Interviewer: Which surface of the target does this nanobody cover?

The target is the toxin CcdB from Azospirillaceae: MRHLDVCINPDAAGSPDHPVPYLLVVQGDHVEVATSRVVIPLARLHPGSPVARELTPVVEVAGERLVVMSPLIAGIPVRDIGPAVASLTERHSEIRRAIDVLTGDF

The starting nanobody, numbered sequentially along its chain like the target, is: QLQLVESGGGLVQAGGSMRLSCAASGSNAISLKGWHRQAPGKQRELVAAILLTWTKYDDSVKGRFTISRDNTKNTVYLQMNSLKVEDTAVYYCARYSLLDHRFRTYWGQGTQVTVSS

A model of the two together, with the target as the first chain:
């Protein structure tokens, strides 16, 4: 799995109503850690009110709108990450900005 | 340890209203929160979910149900209006979190909602 791969969330397998179908890999490809990846969950949410759009951007995967849940960023074992089914490389600047907002812009 | 406690269920006539509450203890980290329901003979299904101000509703409850939260009380609510007999189910609150170094769903015990005609 590579930087900005959109991977299946195994906890959502067999549950089409699960609100978090995917995990977005945000770990850089040059980071040589074999057993874990830093991910951000992608969630099936609709706007109810404005949210800081830079922190939690909206992306499209397979025709579906998903929220990048940046505050839920975490490192997890590779065995708990499903296969890659898409990539968000064309949204690289938006994802980078979300992480910068999360971690402070100093 | 994260623990979820639902309250507010019971019996209500069709067309009526009811508010469910789900109080959490043990963790107040930002999390995706939701309500599911399970009717007799059916599988558990998502009713509504919320993170910050982002929401999702099952099509069958849009315009009738509203999910909300109070982070100072670590509590999530489900306001159910214009109730129908079809809404009869056990309602479970849920938290979707990366606790314990994996993504997991944490469930409450459930509360019965019965809608009579």
């Amino acid at each position: 799995m590579r930087h900005l791969d959109v991977c299946i969330n195994p906890d959502a397998a067999g549950s089409p109503d699960h609100p978090v179908p995917y995990l977005l890999v945000v770990q850089g490809d040059h980071v040589e850690v074999a057993t874990s990846r830093v991910v951000i969950p992608l969630a099936r949410l609709h706007p109810g009110s404005p949210v800081a759009r830079e922190l939690t951007p909206v992306v499209e995967v397979a025709g579906e709108r998903l929220v990048v849940m940046s505050p839920l960023i975490a490192g997890i074992p590779v065995r708990d990450i499903g296969p890659a089914v898409a990539s968000l490389t064309e949204r690289h600047s938006e994802i980078r900005r979300a992480i910068d907002v999360l971690t402070g812009d100093f | 340890q994260l623990q979820l406690v639902e309250s507010g269920g019971g019996l209500v006539q069709a067309g009526g209203s009811m508010r469910l509450s789900c109080a959490a203890s043990g963790s107040n980290a930002i999390s995706l929160k939701g309500w599911h329901r399970q009717a007799p003979g059916k599988q558990r299904e998502l009713v509504a979910a919320i993170l910050l101000t982002w929401t999702k509703y099952d099509d069958s409850v849009k315009g009738r149900f509203t999910i909300s939260r109070d982070n100072t009380k670590n509590t999530v609510y489900l306001q159910m209006n214009s109730l129908k007999v079809e809404d009869t189910a056990v309602y479970y609150c849920a938290r979707y979190s990366l606790l314990d170094h994996r993504f997991r769903t944490y469930w409450g015990q459930g509360t019965q909602v019965t809608v009579s005609s």

Designer: It covers a largely hydrophobic patch of loops and strands with charged residues at the edges. CDR1 and CDR2 lie against the target's Leu45, Met69 and their neighbours, while CDR3 reaches its Pro19, Val20, Pro41 and Ala74. All structures and outcomes here are computed, not measured.

Interviewer: Would the T53D/K56W variant be a stronger or a weaker candidate for binding?

Designer: Neither; it is predicted to be equivalent, so the starting design stays. Binder position 53 loses its backbone hydrogen bond to the target's Gly48. Lys56 lies against target Arg44 and Leu45, whereas Trp56 lies against Leu45 and His46. The new packing may offset the lost bond.

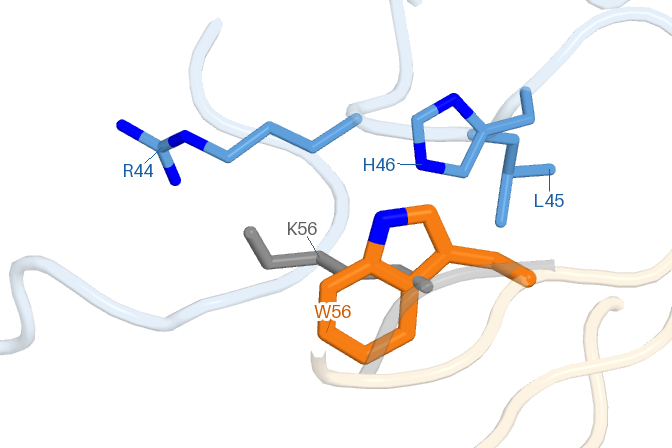
K56W near target Arg44, Leu45 and His46, with the old side chain gray, the new one orange and target residues blue. Dashes in these pictures mark polar contacts in a single prediction; some don't hold up in repeat predictions, and the text doesn't count them.

Interviewer: Would L32K/R104T bind less well than the starting design?

Designer: Yes, less well in the prediction, and it has no reliable placement on the target. The binder's Leu32 normally rests on target Leu45 and Met69, while its Arg104 only grazes target Asp11. Putting a charge in that greasy patch is a plausible cause, though the two mutations aren't separated.

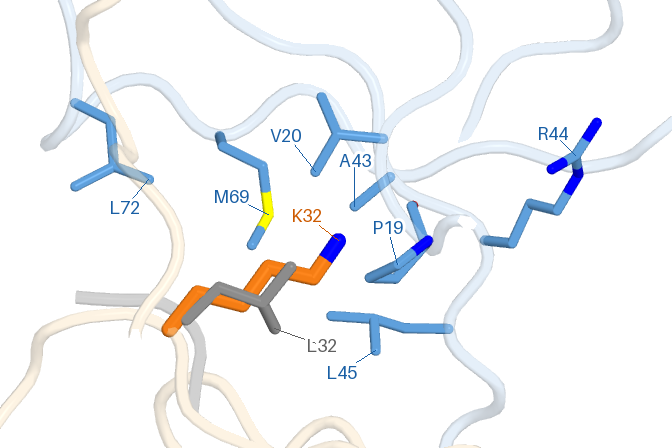
L32K laid onto the earlier design's pose, near target Ala43, Leu45 and Met69.

Interviewer: Rate S31T/W54Y: helps, hurts, or neutral?

Designer: Neutral, as modelled. Serine and threonine at binder position 31 both skim the target's Leu72. Trp54 spreads across target residues including Leu45, Pro47 and Val67, while Tyr54 meets Ala52 instead. Giving up so much packing at no evident cost suggests the tryptophan contributes less than its size implies.

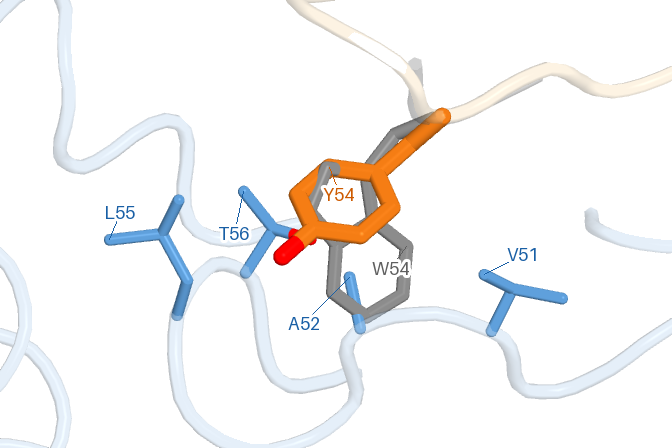
W54Y with the old binder laid onto the new pose, near target Val51, Ala52, Leu55 and Thr56.

Interviewer: Is W54E/K56W a stronger or a weaker candidate?

Designer: Far stronger, by prediction, and it becomes the best design so far. Glu54 trades the tryptophan's packing for a salt bridge with the target's Arg53, and Trp56 covers target Leu45 and Val67. The pose shifts and brings in the framework: binder Arg44 pairs with target Asp17, and binder Leu46 meets target Leu45. Trp56 may be taking over the hydrophobic role of Trp54 in a better arrangement, but the credit belongs to the pair.

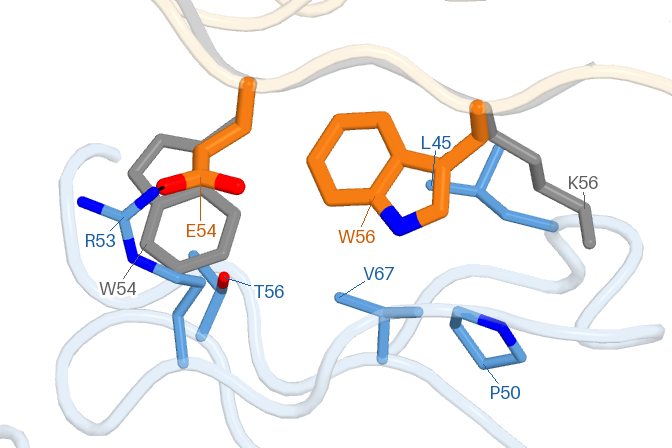
W54E/K56W with the old binder laid onto the new pose, near target Leu45, Arg53 and Val67.

Interviewer: Would adding K33D/H101G make it bind less well?

Designer: No, it is expected to bind better, and both mutations are carried forward. Binder position 33 has no steady target contact either way. His101 leans on the target's Pro77, whereas Gly101 only brushes Ile76 and Pro77. The contacts don't explain the gain; loop flexibility or altered charge might.

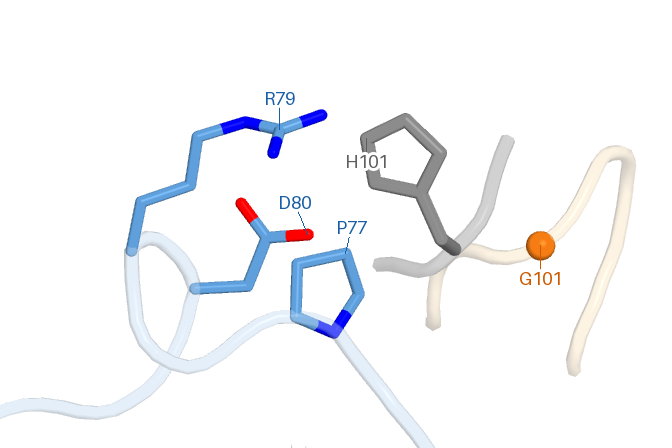
H101G near target Pro77, Arg79 and Asp80.

Interviewer: Does L52A help, hurt, or make no difference?

Designer: It makes no clear predicted difference, so leucine stays. The binder's Leu52 touches the target's Pro71, and the shorter alanine loses that contact, which appears dispensable.

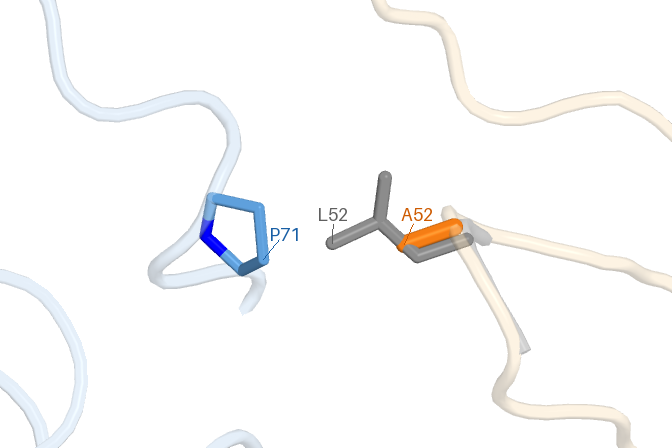
L52A beside target Pro71.

Interviewer: Would E54M make a stronger or a weaker candidate?

Designer: Neither; it is modelled as equivalent. Glu54 forms its salt bridge with target Arg53 and a hydrogen bond to Thr56, while methionine nestles against target Ala52, Leu55 and Thr56. The charge therefore seems replaceable by packing from another flexible side chain. Glutamate remains in the best design so far.

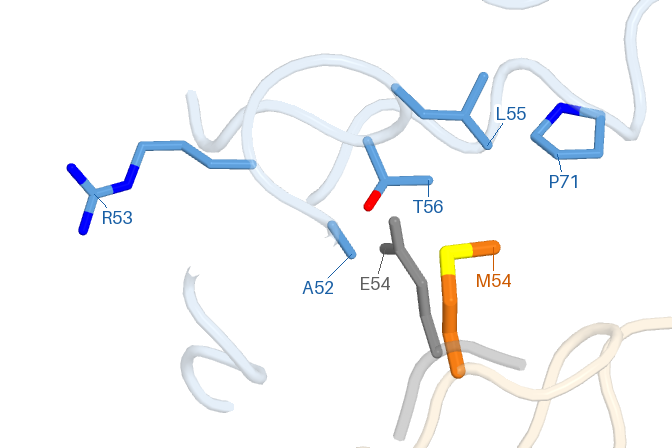
E54M among target Ala52, Arg53, Leu55 and Thr56.

Interviewer: Would E54W/Y57T bind less well than the best design so far?

Designer: Yes, less well, as computed. Trp54 merely grazes the target's Arg53, without the salt bridge, and binder position 57 loses a faint contact with target His46. The binder's Trp56 also comes away from target Val67 and Met69. A bulky ring at 54 may disturb its neighbour's seating, although Y57T could share the blame.

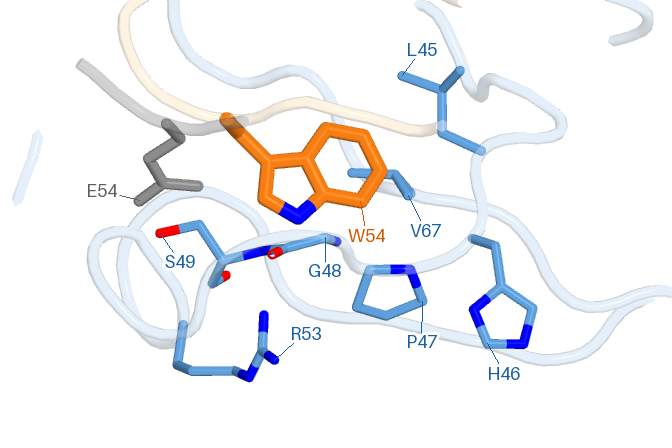
E54W near target Leu45, His46, Arg53 and Val67.

Interviewer: How would you rate I30K?

Designer: Neutral in the prediction. The binder's Ile30 rests on target Leu72, and lysine reaches both Pro71 and Leu72. Its long hydrocarbon stem can probably supply the packing while the charged tip stays in water.

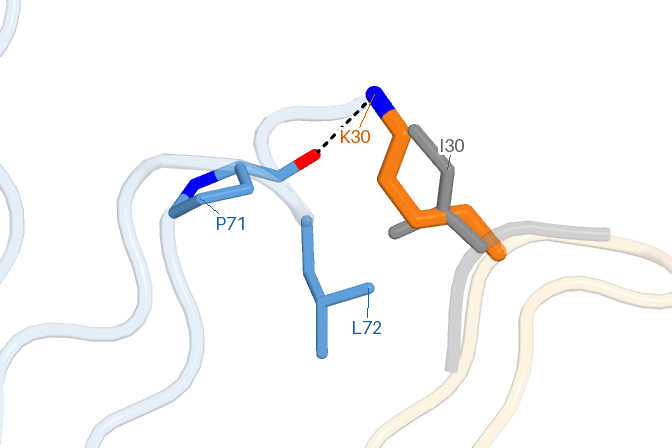
I30K beside target Pro71 and Leu72.

Interviewer: Is G101L stronger or weaker?

Designer: Neither, by prediction. The binder's Gly101 lightly touches target Ile76 and Pro77, and leucine adds only glancing contacts with Gly75 and Asp80. There seems to be room but little to grip, and glycine's special flexibility doesn't appear necessary.

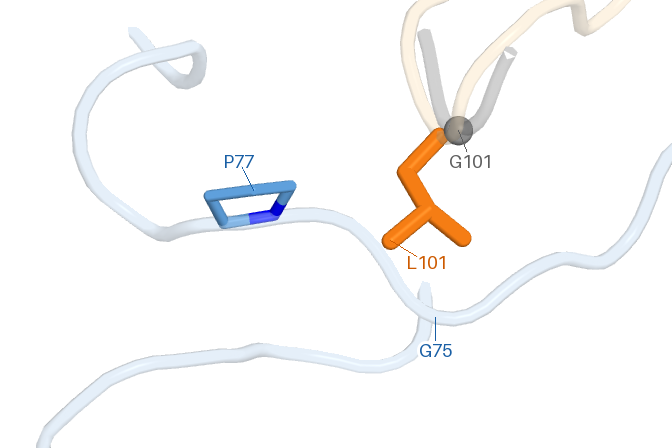
G101L near target Gly75 and Pro77.

Interviewer: Would the L32M/Y57K variant bind less well?

Designer: Yes, it is predicted to. The binder's Leu32 sits on target Met69, and methionine extends to Ala43 and Leu45 as well. Binder position 57 just skims target His46 in both forms. The contacts don't account for the loss, and either mutation could be responsible, so broader contact alone is a poor guide.

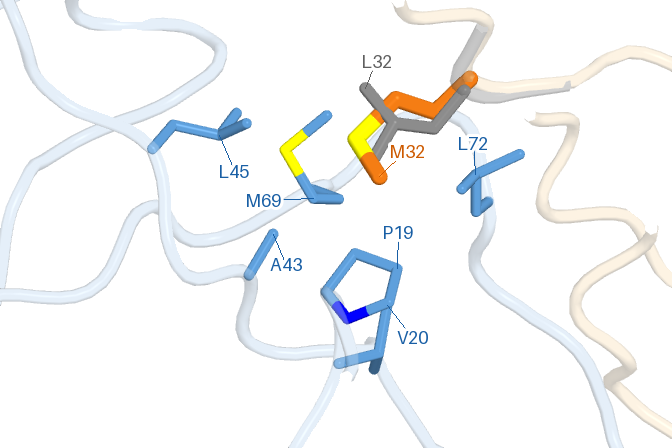
L32M among target Ala43, Leu45 and Met69.

Interviewer: Rate T55I/D58E: helps, hurts, or neutral?

Designer: Neutral, as computed. Where Thr55 hardly reaches the target's Arg53, Ile55 makes a backbone hydrogen bond with it. Binder position 58 loses a slight contact with target His46, and target Met69 exchanges the binder's Trp56 for its Tyr96. These small gains and losses may cancel.

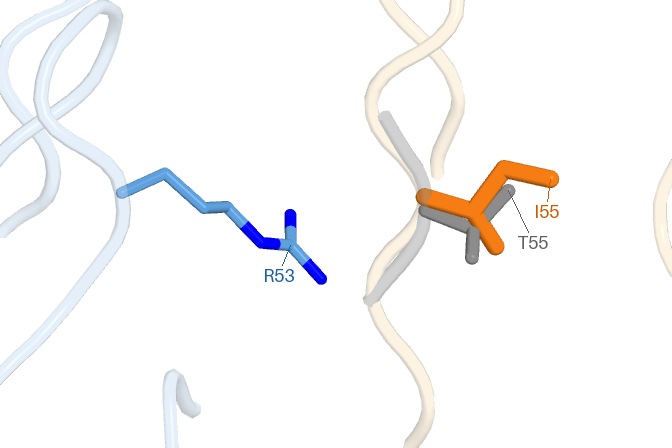
T55I beside target Arg53.

Interviewer: Would Y96F be a stronger or a weaker candidate?

Designer: Stronger, according to the prediction, and it becomes the best design so far. Tyr96 hydrogen-bonds to the target's Asn9 and lies against His18, Val20 and Pro41. Without the hydroxyl, Phe96 keeps Val20 and Pro41 and picks up target Leu72, while the binder's Phe103 gains target Leu23. Freed from its polar partner, the ring probably settles better into the hydrophobic patch.

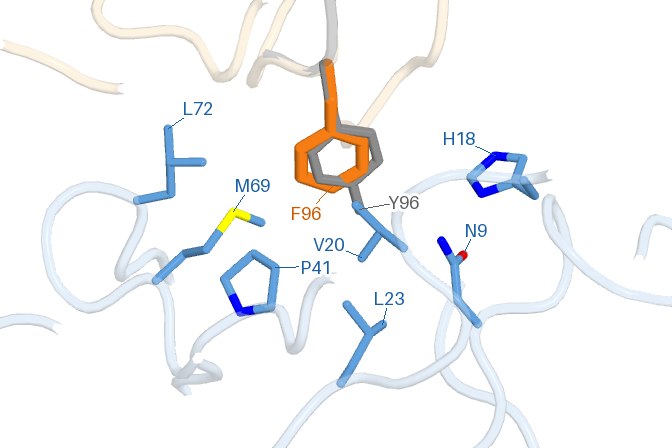
Y96F among target Asn9, His18, Val20, Pro41 and Leu72.

Interviewer: Would F96V/F103L bind less well than that?

Designer: No, about as well, as modelled. Val96 touches target Pro19 and Val20. Phe103 spans target Leu23, Pro41, Leu72, Ala74 and Ile76, of which leucine keeps only Pro41. A new salt bridge from binder Arg104 to target Asp11 may compensate for the thinner packing. Both phenylalanines stay.

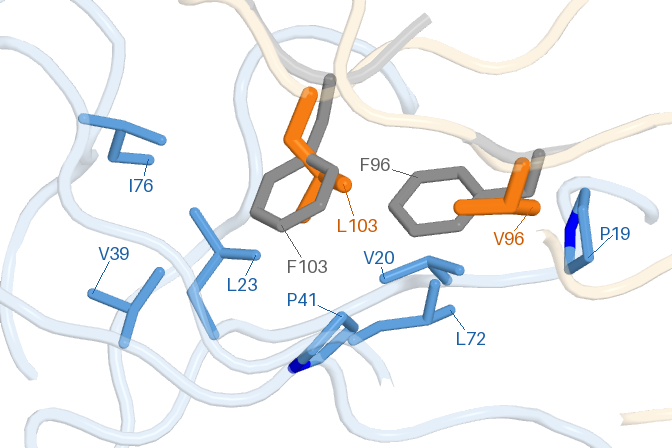
F96V/F103L near target Pro19, Val20, Leu23, Pro41 and Leu72.

Interviewer: Is T53D/F103L helpful, harmful, or neutral?

Designer: The prediction is neutral. Thr53 has no steady partner in this pose, while Asp53 forms a salt bridge with the target's Arg53. Leu103 holds target Ala74 and Ile76 but releases Leu23, Pro41 and Leu72. The two effects may balance, or both may be small.

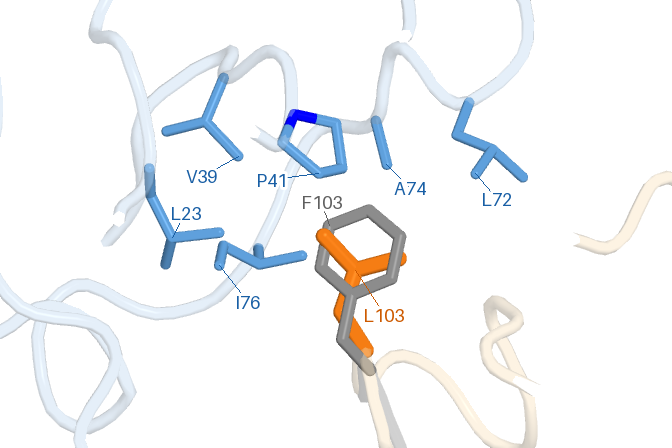
F103L among target Leu23, Pro41, Leu72, Ala74 and Ile76.

Interviewer: Is I30F/R102N a stronger or a weaker candidate?

Designer: Weaker, as computed. Phe30 only brushes target Pro71 and Leu72, where isoleucine sits against Leu72. The binder's Arg102 forms a salt bridge with target Asp80, which the shorter, uncharged asparagine scarcely reaches. Either loss could explain the result.

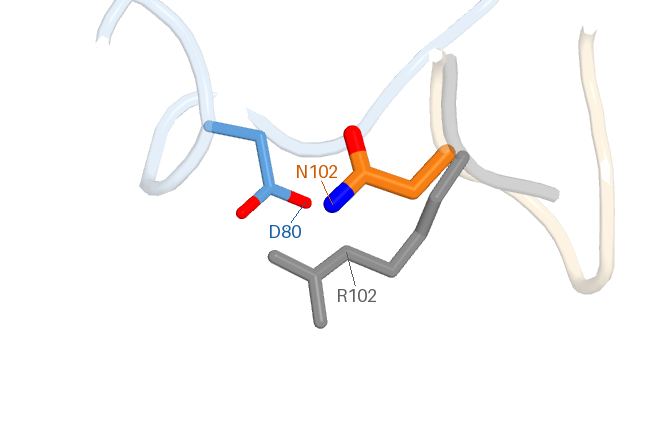
R102N beside target Asp80.

Interviewer: Would A29G/T53D bind less well than the best design so far?

Designer: No, it is expected to bind about as well. Neither binder position holds a steady target contact before or after. Asp53 makes no salt bridge with the target's Arg53 here, which suggests that pairing is unreliable.

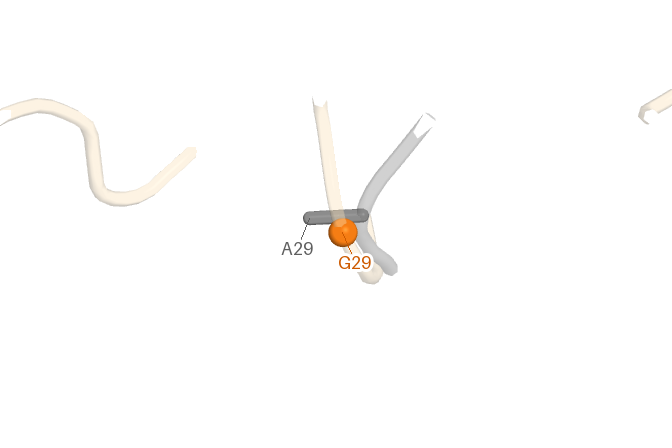
A29G, with no target residue close enough to be drawn.

Interviewer: Which design comes out best overall?

Designer: The one carrying K33D/W54E/K56W/Y96F/H101G. It is predicted to bind far better than the starting design, and its interface is modelled with confidence.

Its sequence is: QLQLVESGGGLVQAGGSMRLSCAASGSNAISLDGWHRQAPGKQRELVAAILLTETWYDDSVKGRFTISRDNTKNTVYLQMNSLKVEDTAVYYCARFSLLDGRFRTYWGQGTQVTVSS

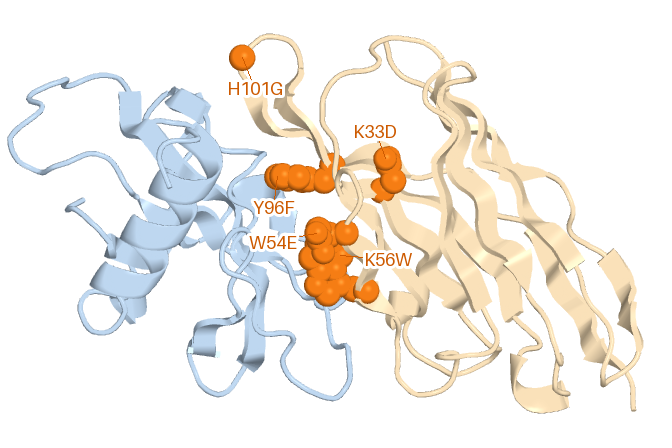
The whole final complex, with the target pale blue, the binder pale orange and side chains that differ from the start as orange spheres.

Interviewer: What does this target want from a binder?

Designer: The predictions favor a hydrophobic centre with charged partners around it. In CDR3, Phe96 and Phe103 cover the target's Val20, Leu23, Pro41 and Leu72. Phenylalanine does better than tyrosine at 96, although smaller hydrophobic residues at both positions together are tolerated. The binder's Trp56 covers target Leu45 and Val67, and its Leu32 and Leu51 cover target Met69.

Around that centre, binder Glu54, Arg44 and Arg102 pair with target Arg53, Asp17 and Asp80, respectively. Position 54 seems to suit a flexible, non-aromatic side chain, with methionine serving about as well as glutamate. Binder positions 52, 53 and 101 look permissive, and 30 accepts lysine.

The predictions disfavor variants that put lysine or methionine at binder position 32, return tryptophan to 54 beside Trp56, replace Tyr57, or combine phenylalanine at 30 with the loss of Arg102. Each of those warnings comes from paired mutations, so none is pinned on a single residue.